Mutating a minibinder against the nuclear movement protein nudC

Target, nudC from Agaricales (possibly one domain of it): MSNTDDYDSLSKEEREARDKEDRARERAEQSALPYKWTQELGEVDVNIPVPKGTRAKDLAILIQKKKLSVGLKGQDKILDGELCMEIKVEESTWTIEDNQSVLIHLEKLNKERWWENVLTHHPKIDTRKIEPGNSKLSDLDGETR

Starting binder: MEDENANVHFSESEQRLFKRLMDLYLREHGISPGDEEAVRRWRRMIMKAMVREKRAELRRERQ

All structures and binding effects here are computed, and would need confirming by experiment.

1. Does binding survive asparagine in place of the binder's Glu37, threonine in place of Arg41, tyrosine in place of Arg43 and histidine in place of Arg44? Result: it is predicted to weaken, so the starting binder remains the reference. No reliable pose emerges. Of the four original residues, only Arg44 is well engaged, forming salt bridges with the target's Glu40 and Asp45 and a hydrogen bond to Thr38. Shorter, mostly uncharged histidine is a likely culprit, though it is not tested alone.

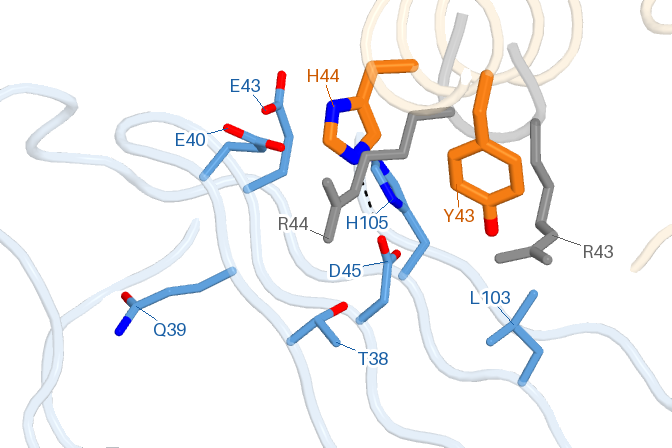
Arg44 to histidine and Arg43 to tyrosine near target Thr38, Glu40, Asp45 and Leu103, with old side chains gray, new ones orange and target residues blue. Here and below, any dashes link polar atoms that lie close in one sampled model; the discussion ignores those that don't recur across predictions.

2. Which way does binding move with tryptophan in place of the binder's Phe10 and asparagine in place of Lys48? Result: sharply downward in the prediction, with no dependable pose. In the reference, Phe10 rests on the target's Thr95 and Lys48 pairs with Glu43. The larger ring may fit poorly and asparagine cannot form the salt bridge, so either could be responsible.

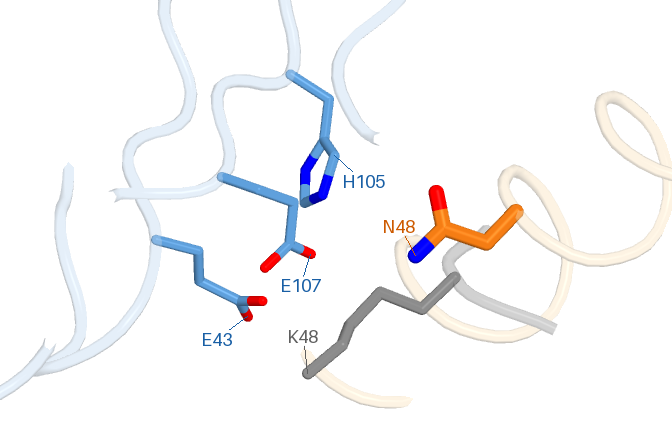
Lys48 to asparagine, beside target Glu43, His105 and Glu107.

3. Is proline in place of His9, in the binder's N-terminal loop, worth having? Result: probably, yes. A gain in binding is predicted, and this becomes the reference. Both residues lie against the target's Trp94, but proline also restricts the backbone, which may help hold the loop in shape. Binder Gln15 picks up contacts with target Thr95 and Ile96, while binder Val8 loses its hydrogen bond to Thr93.

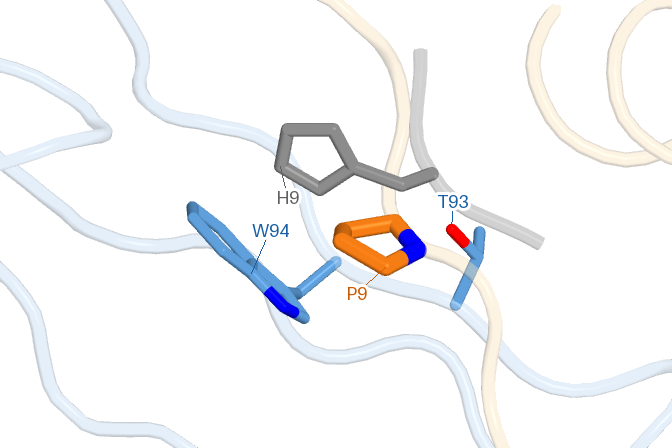
His9 to proline, beside target Thr93 and Trp94.

4. Is a design with lysine in place of the binder's Phe10 worse at binding than the reference? Result: yes, it is predicted to be worse, and its pose is uncertain. Phenylalanine covers Thr93 and Thr95 on a target strand. A flexible, charged chain is probably a poor substitute for a flat, nonpolar ring on that surface.

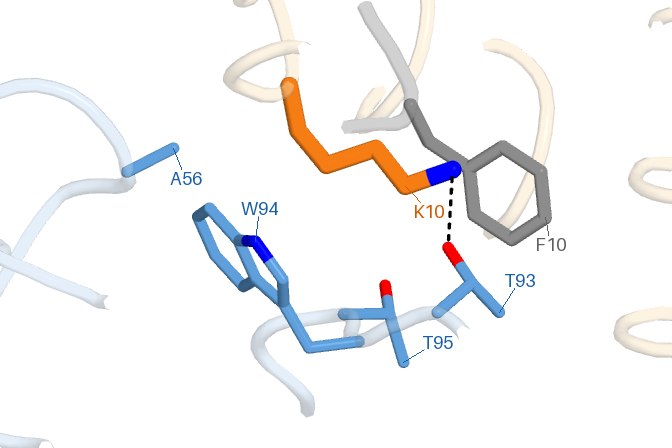
Phe10 to lysine, near target Thr93, Trp94 and Thr95.

5. How would you characterise binding with glutamate in place of Ser13, in the binder's first helix? Result: essentially unchanged in the model, and the reference stays. Neither side chain keeps in touch with the target, which presumably explains why the extra charge matters so little.

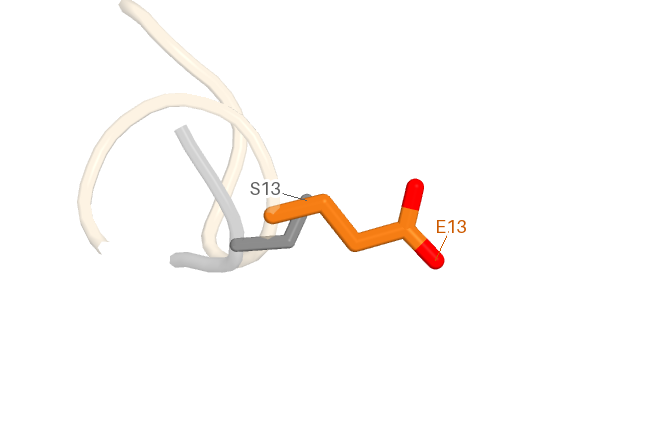
Ser13 to glutamate, with no target residue close enough to draw.

6. With asparagine in place of Glu37, in its second helix, how well does the binder bind? Result: probably about as well as before, so the mutation is not kept. Neither residue has a lasting target contact. That suggests the drop in design 1 comes from its other mutations.

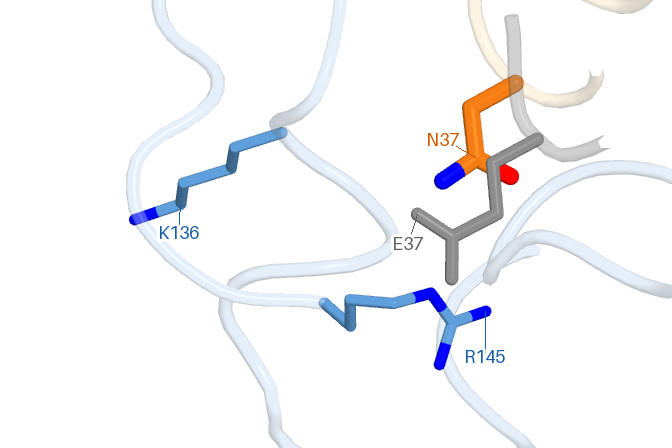
Glu37 to asparagine, with target Lys136 and Arg145.

7. Does binding survive methionine in place of the binder's Lys19, glutamine in place of Asp35, valine in place of Glu37 and glutamate in place of Arg44? Result: no, it is predicted to weaken greatly, and the binder cannot be placed with confidence. Two salt-bridging residues are gone: Lys19 pairs with the target's Asp98, and Arg44 with Glu40 and Asp45. Glutamate at 44 would also bring negative charge to an acidic patch, making repulsion a plausible contributor.

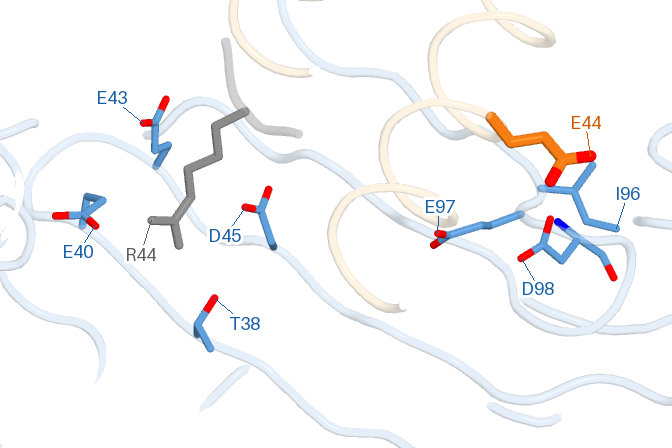
Arg44 to glutamate, laid onto the earlier design's pose, near target Glu40, Glu43 and Asp45.

8. Which way does binding move with tyrosines in place of the binder's Asn5 and Arg41? Result: downward, by prediction. Neither original residue contributes much contact, and the new rings only graze the target, Tyr5 at Ile63 and Val89, and Tyr41 at Leu137. Meanwhile binder Phe10 and Gln15 both lose their packing on target Thr95, so the cost may be indirect.

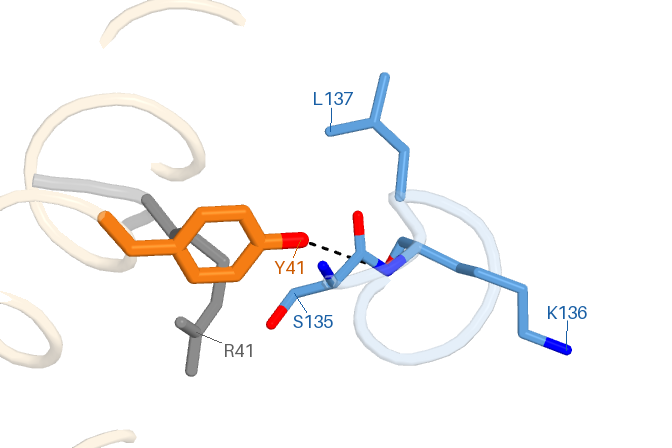
Arg41 to tyrosine, near target Ser135, Lys136 and Leu137.

9. Are valine in place of the binder's Ala6 and alanine in place of Asn7 worth having? Result: very probably. A large gain in binding is predicted, and both join the reference. Ala6 only brushes the target's Val89, whereas the larger, branched Val6 nestles against Leu62 and Gln64. Ala7 gives up asparagine's hydrogen bond to target Ser92 but makes a backbone-to-backbone one with Ile63. Binder Val8 and Phe10 also gain backbone hydrogen bonds, to target Thr93 and Trp94, although Gln15 loses contacts. The pair seems to seat the whole loop better along the target's strands.

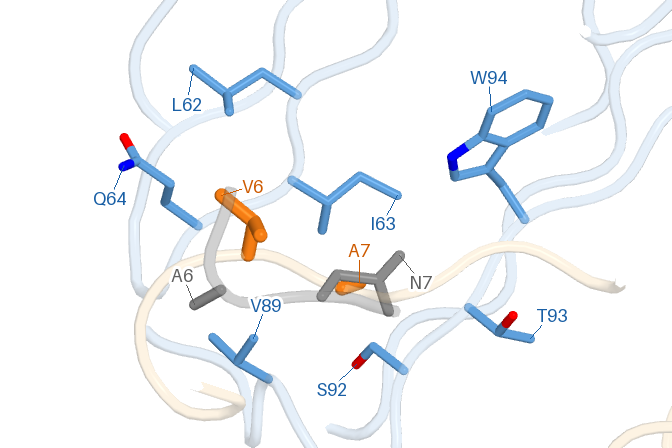
Ala6 to valine and Asn7 to alanine, among target Leu62, Ile63, Gln64 and Ser92.

10. Is a design with lysine in place of the binder's Tyr25, arginine in place of Met45, alanine in place of Val51 and histidine in place of Arg55 worse at binding than the reference? Result: no, it is predicted to be better, and all four are carried forward. Positions 25 and 45 make no steady target contact. Ala51 retains little of valine's packing on target Glu91 and Thr93. His55 trades arginine's salt bridge with Glu91 for a hydrogen bond to the backbone of Glu90, and binder Met47 regains contact with Thr95. Smaller side chains may let the second helix settle better, but no one mutation can be credited.

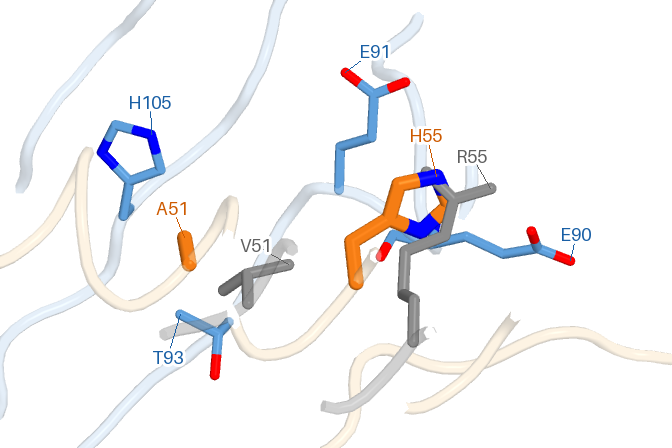
Arg55 to histidine and Val51 to alanine, near target Glu90, Glu91, Thr93 and His105.

11. How would you characterise binding with leucine in place of the binder's Arg40 and phenylalanine in place of Arg41? Result: predicted binding is about the same, and neither is kept. The arginines only skim the target's Thr38 and Glu143, respectively. Leucine skims Thr38 too and phenylalanine finds no partner, so little is exchanged at these positions.

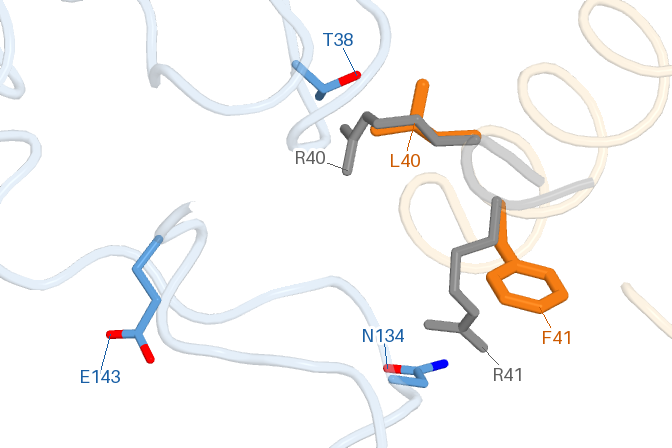
Arg40 to leucine and Arg41 to phenylalanine, with target Thr38, Asn134 and Glu143.

12. With only phenylalanine in place of Arg41, how well does the binder bind? Result: probably about as well as the reference, which stays. Losing the faint contact with target Glu143 has no evident cost. This position tolerates an aromatic ring, which hints that Tyr5 is the more likely problem in design 8.

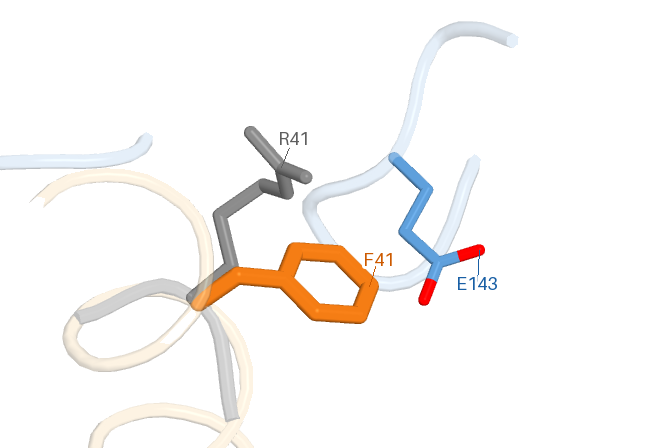
Arg41 to phenylalanine, with target Glu143.

13. Does binding survive glutamate in place of the binder's Val6 and arginine in place of His55? Result: no, a steep fall is predicted. Glu6 still meets the target's Leu62 but not Gln64, and Arg55 lacks histidine's hydrogen bond to Glu90. The binder shifts, and its Val8 and Phe10 lose their backbone hydrogen bonds. Since Arg55 coexists with those bonds in design 9, a charge beside nonpolar Leu62 is the stronger suspect.

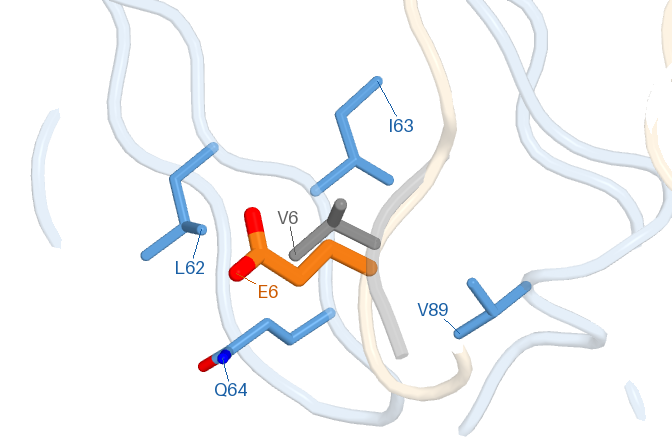
Val6 to glutamate, near target Leu62, Ile63, Gln64 and Val89.

14. Which way does binding move with isoleucines in place of the binder's Phe18 and Arg40, tyrosine in place of Arg43 and serine in place of Arg62? Result: far downward in the model, which finds no convincing pose. In the reference, Phe18 and Arg43 both lean on the target's Glu97 and Leu103, and Arg43 and Arg62 form salt bridges with Glu97 and Glu90, respectively. Removing a packing ring and both charge pairs together probably costs too much.

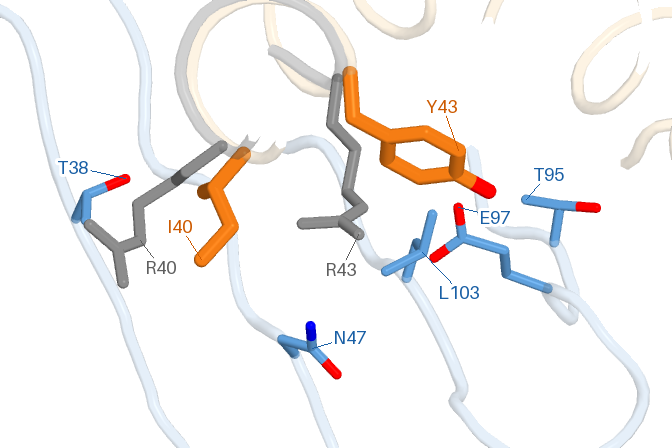
Arg43 to tyrosine and Arg40 to isoleucine, laid onto the earlier design's pose, near target Thr38, Glu97 and Leu103.

15. Are asparagine in place of the binder's Ala7, histidine in place of Pro9, arginine in place of His55 and alanine in place of Glu61 worth having? Result: probably not; binding is predicted to fall a long way. The first three restore starting residues, while position 61 has no steady contact. Asn7 loses the backbone bond to target Ile63, the pose shifts, and binder Val6 leaves Leu62 and Gln64. New hydrogen bonding from Arg55 to target Ser92 apparently cannot make up for the unseated loop.

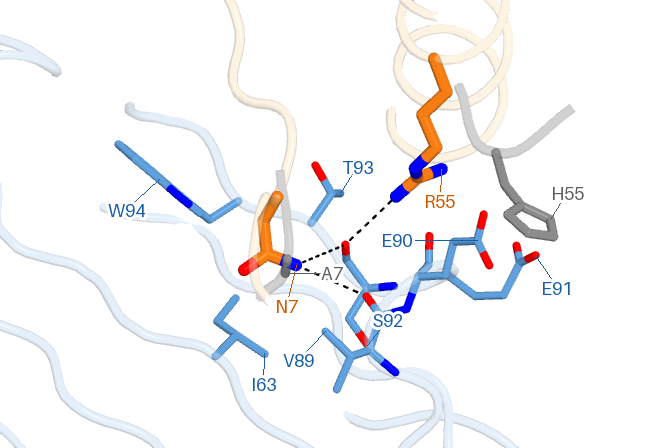
Ala7 to asparagine and His55 to arginine, near target Ile63, Glu90, Ser92 and Trp94.

16. Is a design with glycine in place of the binder's Glu4, arginine in place of Phe10, threonine in place of Arg44 and tyrosine in place of Lys54 worse at binding than the reference? Result: yes, predicted to be much worse. Gly4 loses the hydrogen bond to target Gln64, and Thr44 the salt bridges with Glu40 and Asp139. Arg10 hydrogen-bonds to Thr93 and Trp94 but no longer covers the two threonines, while Tyr54 finds no partner. The binder shifts and loses its anchors at Val6 and Ala7, with the blame impossible to divide.

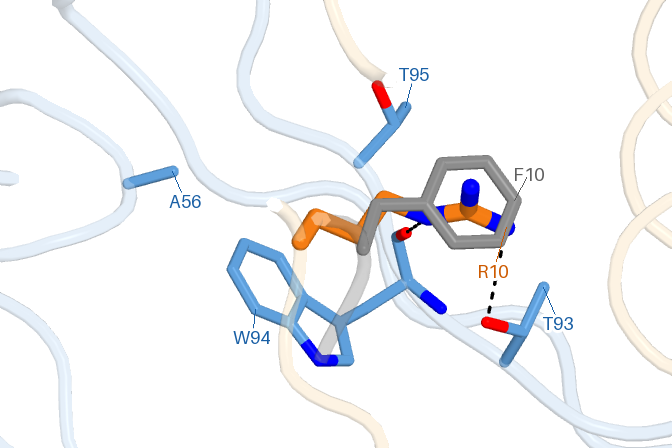
Phe10 to arginine, with the old binder laid onto the new pose, near target Thr93, Trp94 and Thr95.

17. How would you characterise binding with only leucine in place of the binder's Arg40? Result: effectively unchanged by prediction, and the reference stays. Leucine sits more fully against the target's Thr38, and binder Arg44 gains a hydrogen bond there. However, binder Lys48 loses its salt bridge with target Glu107, so gains and losses may cancel.

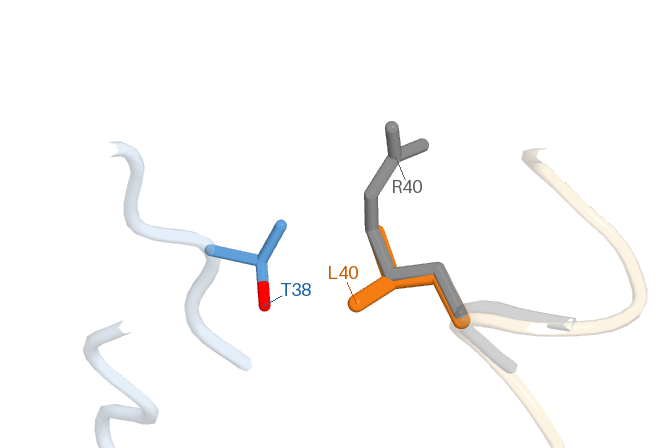
Arg40 to leucine, beside target Thr38.

18. With alanine in place of Gln15, in its first helix, how well does the binder bind? Result: probably less well than before, so glutamine stays. It lightly touches the target's Ala56, Thr95 and Ile96, while alanine reaches only Thr95. Binder Arg44 also stops packing on target Glu40, though these modest changes do not clearly explain the drop.

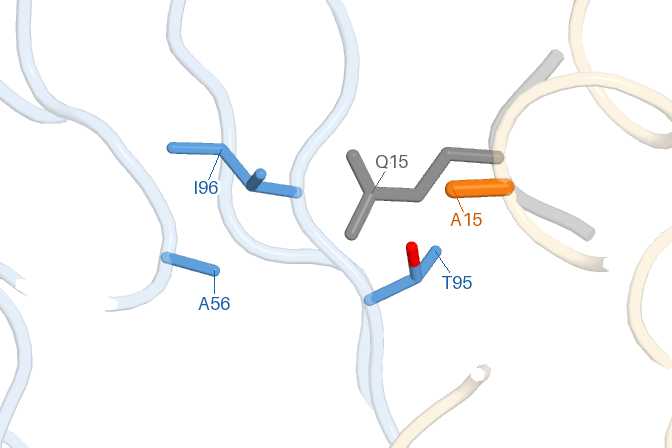
Gln15 to alanine, near target Ala56, Thr95 and Ile96.

The best overall is design 10, which keeps the mutations from designs 3 and 9 and is predicted to bind far better than the start, with a confidently modelled interface.

Final binder: MEDENVAVPFSESEQRLFKRLMDLKLREHGISPGDEEAVRRWRRRIMKAMAREKHAELRRERQ

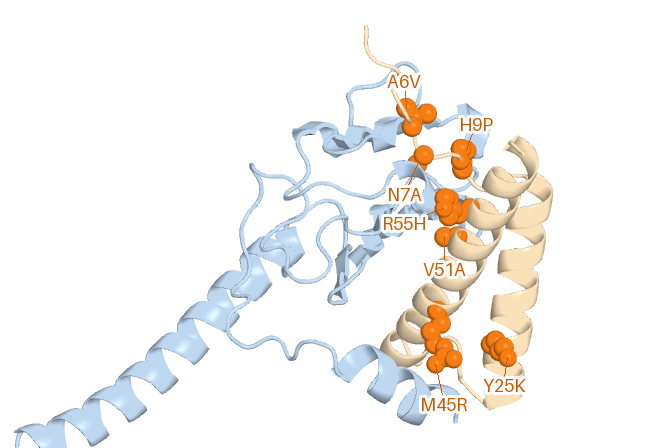
The whole final complex, with the target pale blue, the binder pale orange and side chains that differ from the start as orange spheres.

So what does this target want? The predictions favor a binder loop that hydrogen-bonds through its backbone to the target's Ile63, Thr93 and Trp94. Its side chains are mostly nonpolar: branched Val6 against target Leu62 and Gln64, small Ala7, rigid Pro9 on Trp94, and Phe10 across Thr93 and Thr95. Binder Phe18 and Met47 extend the packing to target Leu103, and glutamine is favored over alanine at 15.

Along the second helix, the predictions favor positive charges facing the target's acidic residues: Arg43 at Glu97, Arg44 at Glu40 and Asp139, Lys48 at Glu43 and Glu107, and Arg62 at Glu90. Ala51 and His55 belong to a favored combination near target Glu90 and Glu91. The evidence for all of these comes from grouped mutations, so their individual worth is uncertain.

Binder positions 13, 37, 40 and 41 tolerate the single mutations tried. The predictions argue most directly against lysine at 10, and more tentatively against glutamate at 6 or 44, removing the helix's salt bridges, and anything that pulls the loop off the target's strands.